User: The target is a protein tyrosine phosphatase from Bacillota: MKTILFICTGNTCRSIMGEALMKELLSKQPHTLGEVTVLSAGVSAASGEPASGQAVEVMNEKGISLGQHRATPISKSLIDEADLVLTMTANHKKVVLEIHPKAKDKVYTLKEYTGTVDSLDISDPFGQPVVIYRRSAEEIEGQLKQLLEKLEDEKNEKK
The starting binder is a nanobody: QVQLQESGGGLVQAGGSLRLSCAASGNLGSYNVMGWYRQAPGKEREFVAGISTRGYADYADSVKGRFTISRDNAKNTVYLQMNSLKPEDTAVYYCAVRVFRRRSGPYSESYWGQGTQVTVSS

Predicted structure:
Amino acid sequence: MKTILFICTGNTCRSIMGEALMKELLSKQPHTLGEVTVLSAGVSAASGEPASGQAVEVMNEKGISLGQHRATPISKSLIDEADLVLTMTANHKKVVLEIHPKAKDKVYTLKEYTGTVDSLDISDPFGQPVVIYRRSAEEIEGQLKQLLEKLEDEKNEKK
Amino acid sequence: QVQLQESGGGLVQAGGSLRLSCAASGNLGSYNVMGWYRQAPGKEREFVAGISTRGYADYADSVKGRFTISRDNAKNTVYLQMNSLKPEDTAVYYCAVRVFRRRSGPYSESYWGQGTQVTVSS
């Protein structure tokens, strides 16, 4: 596992918070995965768009700067670079697979890869107050802790 | 074959507490997520709380601060401590586990308990 790609709609809210939180998690905790590259993109991203003000505010509360983030549209080449593609919703997964059907064995929703029984999509905070963005970030962070646990468990299967 | 058995439900006054337990039998694999769900009459089943093998917990917004999930891996048992109970917490509470048996990917098996009734009177 070398490259993880997070996907949402615009790459200004959920997927950039996912990227930032995952990078923070990997840097602050010992883990067995080695070097991991974390990227994000959007299925309808406007190239170069900054992170939303609410996402910036929530990540700043956690000591994480998003000020340099610029939105990246998804592409076949970006999907090919990733070893695992994690989307915030089932609809995002559907769009990614329409773009690159041959990637089906590495494209999943975050919650289906890690989450609880009958897990739901990560809800879209767009257009809502910062408190809703904070809830979304907390939900994503909880799933990312489970993701790290699962990925380390998968690596240990090489006994 | 995984089987789940809940216990600890019952009738309690508003403001009271209950502790639910769920014992799992069978092989849960090295990574699994155990959780609690509830279903009130006429409503869809909803997530309450979940906990990974290493103990990373997640909660529905409606129960944060009042409910605590925990697990004992030696006994394959998950617990739900429910404090400050309200009449709207009245439901059948189900234990569930999502077991990942393939070495990678999202493929899992889901197992459910029979449910235990929790009734909170005002």
How does it sit?

Reply: The structures, like every verdict on binding, are computed predictions rather than measurements. Numbering runs sequentially along each chain.

The binder's CDR1 and CDR2 lie along a target helix bearing Glu149, Lys150 and Asp153. CDR3 and the framework meet the target loop from Thr114 to Asp118. Salt bridges join binder Arg45, Arg54 and Lys64 to target Asp118, Glu152 and Glu138, respectively.

User: The first step puts serine in place of the binder's Tyr56, and lysine in place of both Arg98 and Arg102. Does that strengthen its hold?

Reply: Yes, binding is predicted to strengthen, making this the best design so far. Tyr56 in CDR2 lay against target Lys145 and Glu149, whereas serine hydrogen-bonds to Glu149. In CDR3, Arg98 bonded to the target backbone at Glu112 and Gly115; lysine does so at Glu112, Thr114 and Thr116, its compact charged tip plausibly suiting the loop's carbonyls. Position 102 has no steady contact either way. Binder Tyr31 also trades a backbone bond at target Thr114 for bonds to Glu149 and the Gln146 backbone. All three mutations carry forward, sharing the credit.

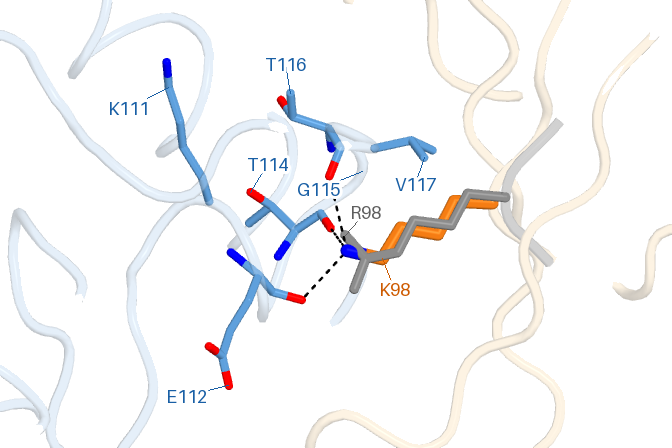
Lysine in place of binder Arg98 by target Lys111 to Val117, with the old side chain gray, the new orange and target residues blue. Here and below, any dashes link polar atoms that lie close in one sampled model; the text follows the consensus of the predictions, so the two can differ.

User: Is it bad news to put phenylalanine in place of Tyr31, glycine in place of Ser52 and threonine in place of Ser104?

Reply: Yes, predicted binding falls sharply. Phenylalanine keeps CDR1's packing on the target helix but lacks the hydroxyl for Tyr31's hydrogen bonds. Glycine removes Ser52's bond from CDR2 to target Glu149. Those losses probably outweigh new backbone bonds to Glu149 and threonine's new contact from CDR3 with target Glu154.

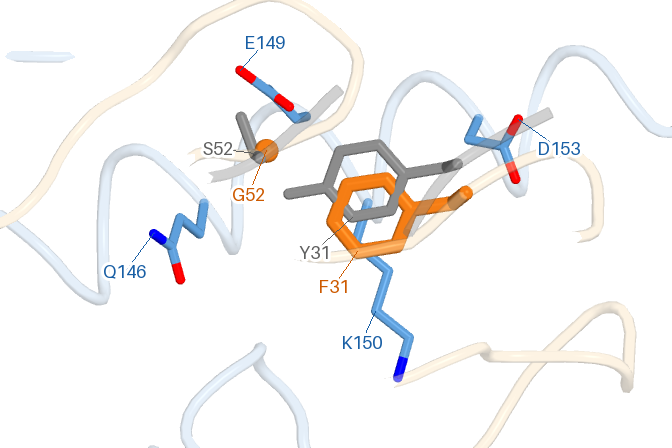
Phenylalanine in place of binder Tyr31 and glycine in place of Ser52, near target Gln146 and Glu149.

User: Thinking about phenylalanine in place of Tyr31 with serine in place of Gly105. Worth it?

Reply: Probably not; a large drop is predicted, with no reliable pose. Besides removing the hydroxyl, this alters CDR3 where Gly105's backbone bonded to target Lys150. The loop may need glycine's flexibility.

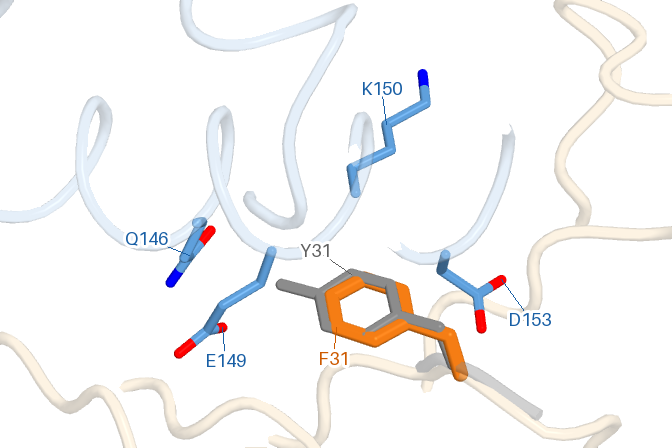
Phenylalanine in place of binder Tyr31, overlaid on the earlier pose near target Glu149 and Lys150.

User: Does threonine in place of Tyr31, with glycine in place of Ser52, hurt binding?

Reply: Yes, badly in the prediction, and the binder finds no dependable position. Threonine has a hydroxyl but probably lacks the reach to replace tyrosine, while glycine again removes a partner for target Glu149.

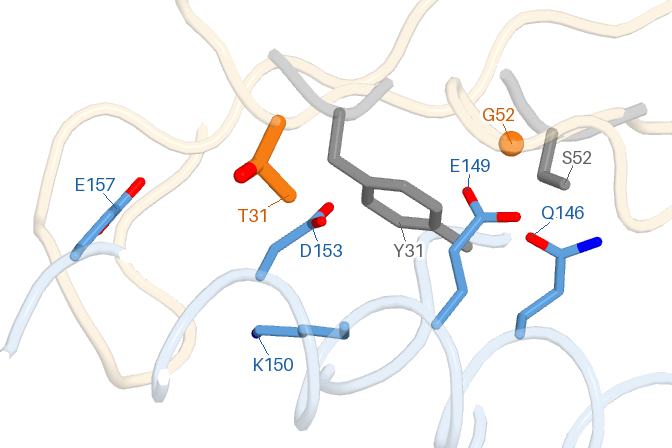
Threonine in place of binder Tyr31 and glycine in place of Ser52, near target Glu149 and Asp153.

User: How's binding affected by glutamate in place of Asp58 and alanine in place of Ser104?

Reply: Hardly at all, as modelled, so neither is kept. Asp58 in CDR2 hydrogen-bonds to target Gln143. The longer glutamate keeps that bond, adds one to its backbone and rests on Gly142. Alanine only grazes target Glu154, where serine had no steady partner. Extra contacts need not improve a design.

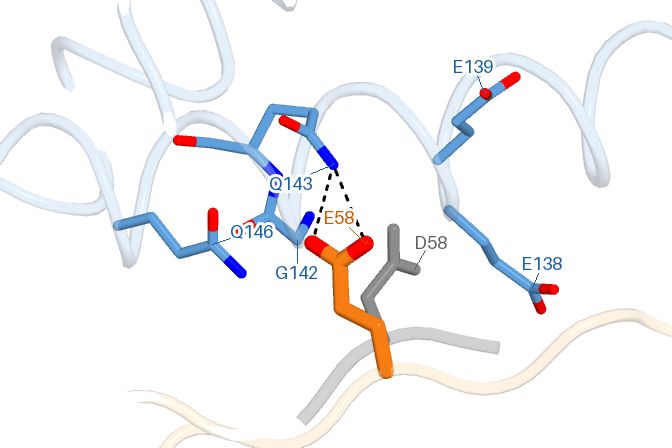
Glutamate in place of binder Asp58, beside target Gly142 and Gln143.

User: Do isoleucine in place of Tyr31 and threonine in place of Phe100 tighten the grip?

Reply: No, predicted binding is far weaker and the pose uncertain. Phe100 in CDR3 lay against target Thr114, Gly115 and Lys150, spanning loop and helix. Swapping both rings for shorter, branched side chains probably leaves gaps.

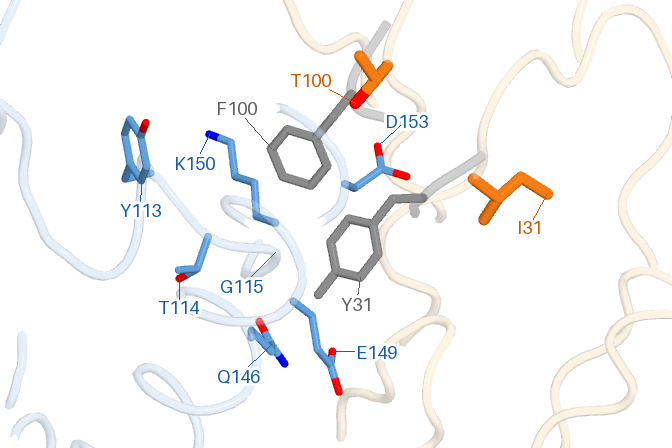
Isoleucine in place of binder Tyr31 and threonine in place of Phe100, overlaid on the earlier pose near target Thr114 and Lys150.

User: Would histidine in place of Ser56 and isoleucine in place of Gly105 be bad news?

Reply: Yes, a steep loss is predicted, without a trustworthy pose. Histidine may disturb serine's bond to target Glu149, but the larger tyrosine fitted there originally, so I suspect isoleucine's bulk at 105 more.

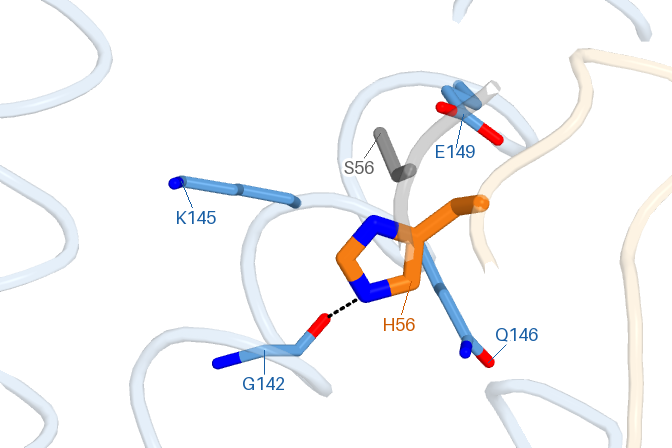
Histidine in place of binder Ser56, near target Lys145 and Glu149.

User: Arginine in place of Ser30, threonine in place of Asp58 and threonine in place of Ser110: worth trying?

Reply: Probably not; binding is predicted to fall. Ser30 in CDR1 hydrogen-bonded to target Asp153, which arginine only brushes despite its complementary charge. Position 58 switches its bond from target Gln143 to Gln146, and position 110 in CDR3 loses contact with target Val117. Binder Tyr31 also loses its hydrogen bonds, which may contribute.

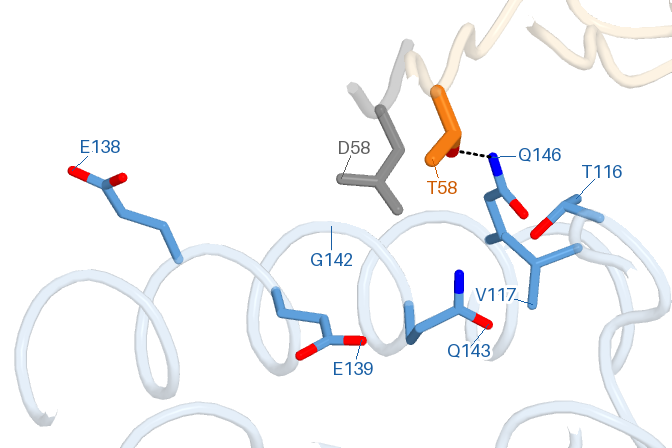
Threonine in place of binder Asp58, near target Gln143 and Gln146.

User: Do leucine in place of Ser104 and tyrosine in place of Gly105 do any harm?

Reply: Yes, predicted binding suffers greatly, and no convincing pose emerges. Ser104 had no steady contact and accepted alanine, so losing Gly105, with its backbone bond to target Lys150, seems the likelier cause.

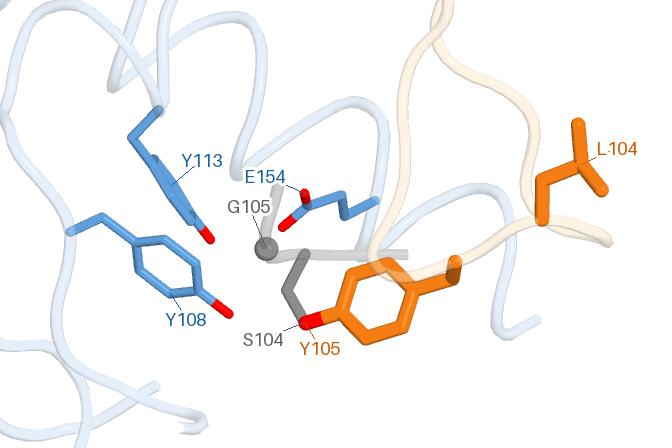
Leucine in place of binder Ser104 and tyrosine in place of Gly105, overlaid on the earlier pose near target Tyr108, Tyr113 and Glu154.

User: What about arginine in place of Tyr31, tyrosine in place of Ser56 and tryptophan in place of Phe100?

Reply: The predicted effect is strongly negative, with the placement unresolved. Tyr56 fitted in the starting design, which points toward the others. Arginine could complement the target's acidic helix but lacks tyrosine's ring, and tryptophan may crowd the space by target Gly115.

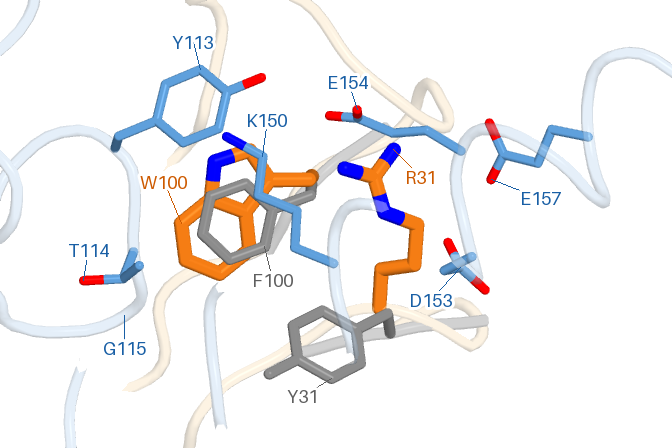
Arginine in place of binder Tyr31 and tryptophan in place of Phe100, overlaid on the earlier pose near target Gly115, Lys150 and Asp153.

User: Do asparagine in place of Asp58 and glycine in place of Arg103 strengthen binding?

Reply: Yes, a gain is predicted, and both join the best design so far. Asparagine trades the bond to target Gln143 for packing and a backbone bond at Gly142. Its amide can donate to a carbonyl, as aspartate cannot, and shedding a negative charge near target Glu138 may help. Position 103 in CDR3 has no steady contact before or after, so contacts cannot explain any part it plays.

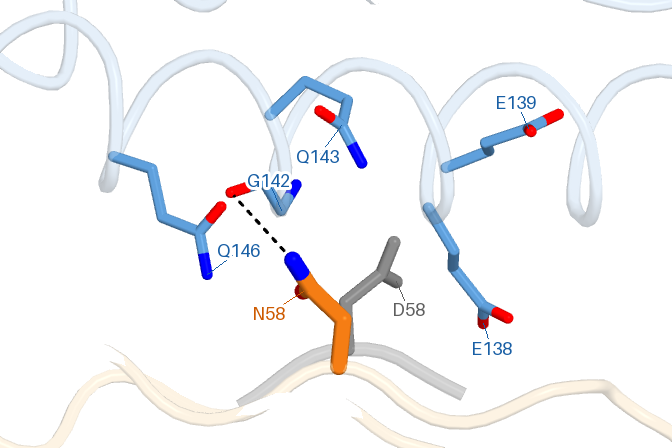
Asparagine in place of binder Asp58, near target Glu138, Gly142 and Gln143.

User: Is it bad news to have lysine in place of Tyr31, threonine in place of Ser52 and glutamate in place of Asn58?

Reply: Yes, modelled binding drops steeply and the pose is in doubt. Lysine removes Tyr31's ring, threonine adds bulk where Ser52 bonded to target Glu149, and glutamate restores the charge near target Gly142. Glutamate was tolerated earlier, so the first two are more suspect.

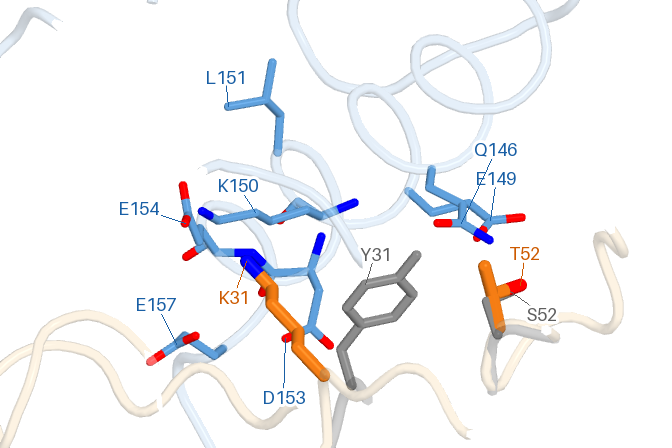
Lysine in place of binder Tyr31 and threonine in place of Ser52, overlaid on the earlier pose near target Glu149 and Asp153.

User: Thinking about serine in place of Val97 and leucine in place of Ser110. Any use?

Reply: Not for binding; no real change is expected, so neither stays. In CDR3, position 97 gives up only a glancing contact with target Val117, and leucine rests against that valine as serine did.

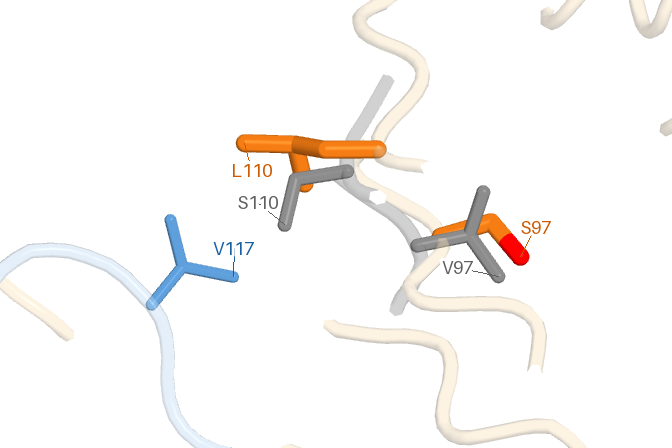
Serine in place of binder Val97 and leucine in place of Ser110, beside target Val117.

User: Does it hurt to put arginine in place of Lys98, glycine in place of Lys102 and tyrosine in place of Pro106?

Reply: Yes, heavily, according to the prediction. Lys98 bonded to the target backbone at Lys111, Glu112, Thr114 and Thr116; arginine bonds only at Thr116 and Val117. Glycine loses Lys102's contact with target Glu157. Tyrosine keeps proline's contact with target Tyr108 and adds Asp105, but may loosen CDR3. Binder Tyr31's bond to target Glu149 and Arg54's salt bridge also disappear.

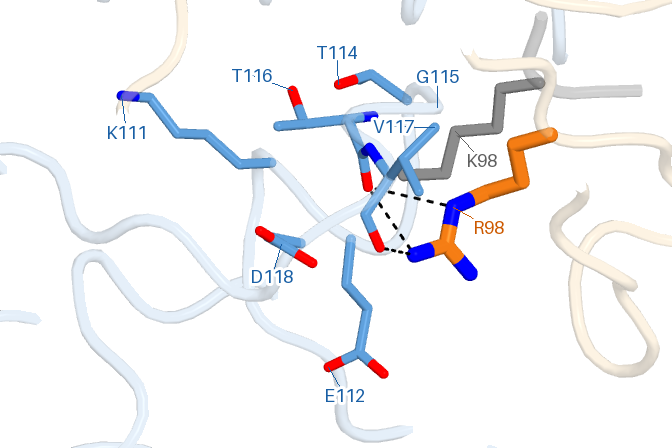
Arginine in place of binder Lys98, by target Lys111 to Asp118.

User: How's binding affected by arginine in place of Asn58, leucine in place of Ala96 and tryptophan in place of Phe100?

Reply: Very negatively, in a prediction with no settled pose. All three add bulk: Asn58 lay against target Gly142, Ala96 in CDR3 skimmed Val117, and Phe100 sat between loop and helix. Crowding is plausible, though the culprit is unclear.

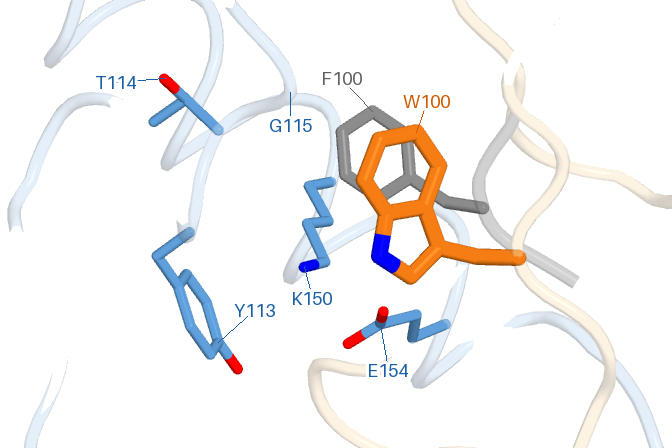
Tryptophan in place of binder Phe100, near target Thr114, Gly115 and Lys150.

User: Is the hold stronger with phenylalanine in place of Tyr31, lysine in place of Arg54 and glutamate in place of Lys98?

Reply: No, it is predicted to be much weaker. Phenylalanine again packs without hydrogen bonds, and lysine at 54 in CDR2 loses the salt bridge to target Glu152. Glutamate at 98 cannot donate to the target loop's carbonyls and keeps only a contact with Gly115.

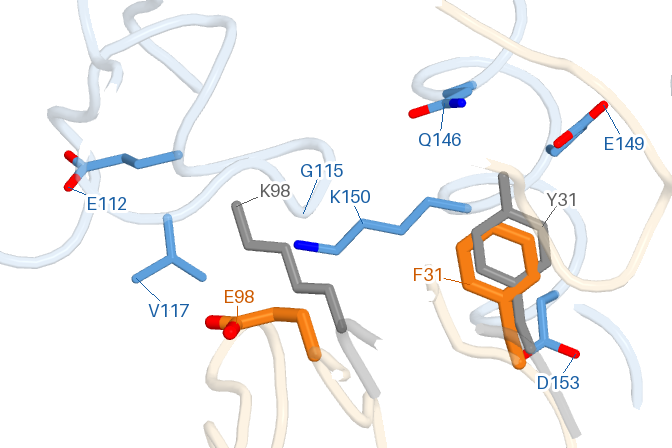
Phenylalanine in place of binder Tyr31 and glutamate in place of Lys98, near target Gly115 and Glu149.

User: Are glycine in place of Tyr31 and aspartate in place of Ser52 bad news?

Reply: Yes, a major loss is predicted, with no credible pose. Glycine removes the ring and hydroxyl, while aspartate probably repels target Glu149, which serine bonded to.

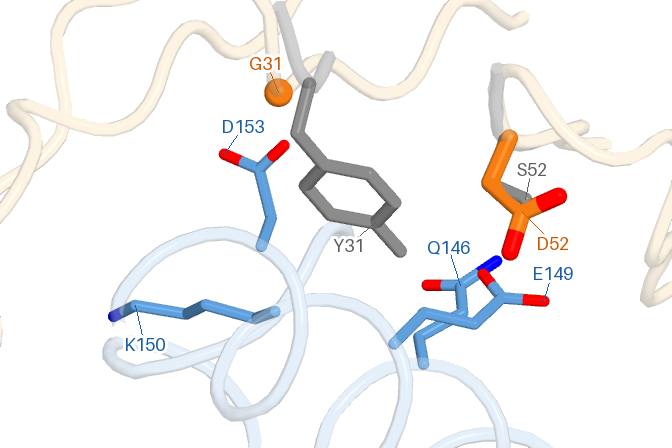
Glycine in place of binder Tyr31 and aspartate in place of Ser52, overlaid on the earlier pose near target Glu149.

User: Which design is best overall?

Reply: The one carrying Ser56, Asn58, Lys98, Lys102 and Gly103. It has a confidently modelled interface and is predicted to bind far better than the start: QVQLQESGGGLVQAGGSLRLSCAASGNLGSYNVMGWYRQAPGKEREFVAGISTRGSANYADSVKGRFTISRDNAKNTVYLQMNSLKPEDTAVYYCAVKVFRKGSGPYSESYWGQGTQVTVSS

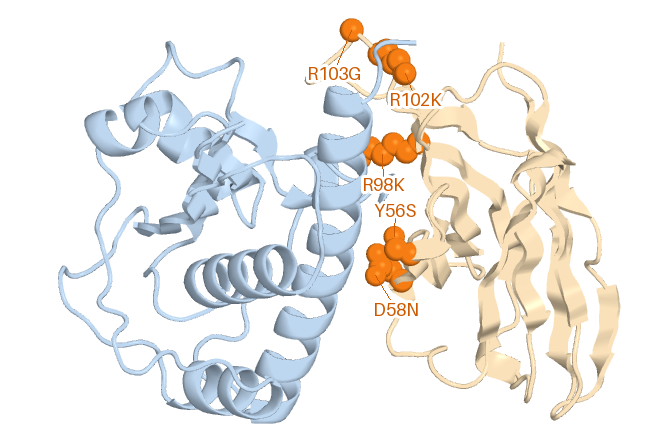
The final complex, with the target pale blue, the binder pale orange and side chains that differ from the start as orange spheres.

User: What does this target want from a binder?

Reply: The predictions favor hydroxyls around target Glu149, supplied by binder Tyr31, Ser52 and Ser56, with Tyr31's ring against the helix. Binder Ser30 and Arg54 serve target Asp153 and Glu152, while a neutral amide at 58 suits the target backbone at Gly142. The target loop favors lysine at binder position 98 for its carbonyls, phenylalanine at 100, and framework Tyr37 and Trp112 against its Val117.

The predictions argue against replacing the binder's Tyr31, Ser52, Phe100 or Gly105, or putting an acid at 98. Every step doing so fares far worse, though mutations always come in groups, so individual blame remains an inference.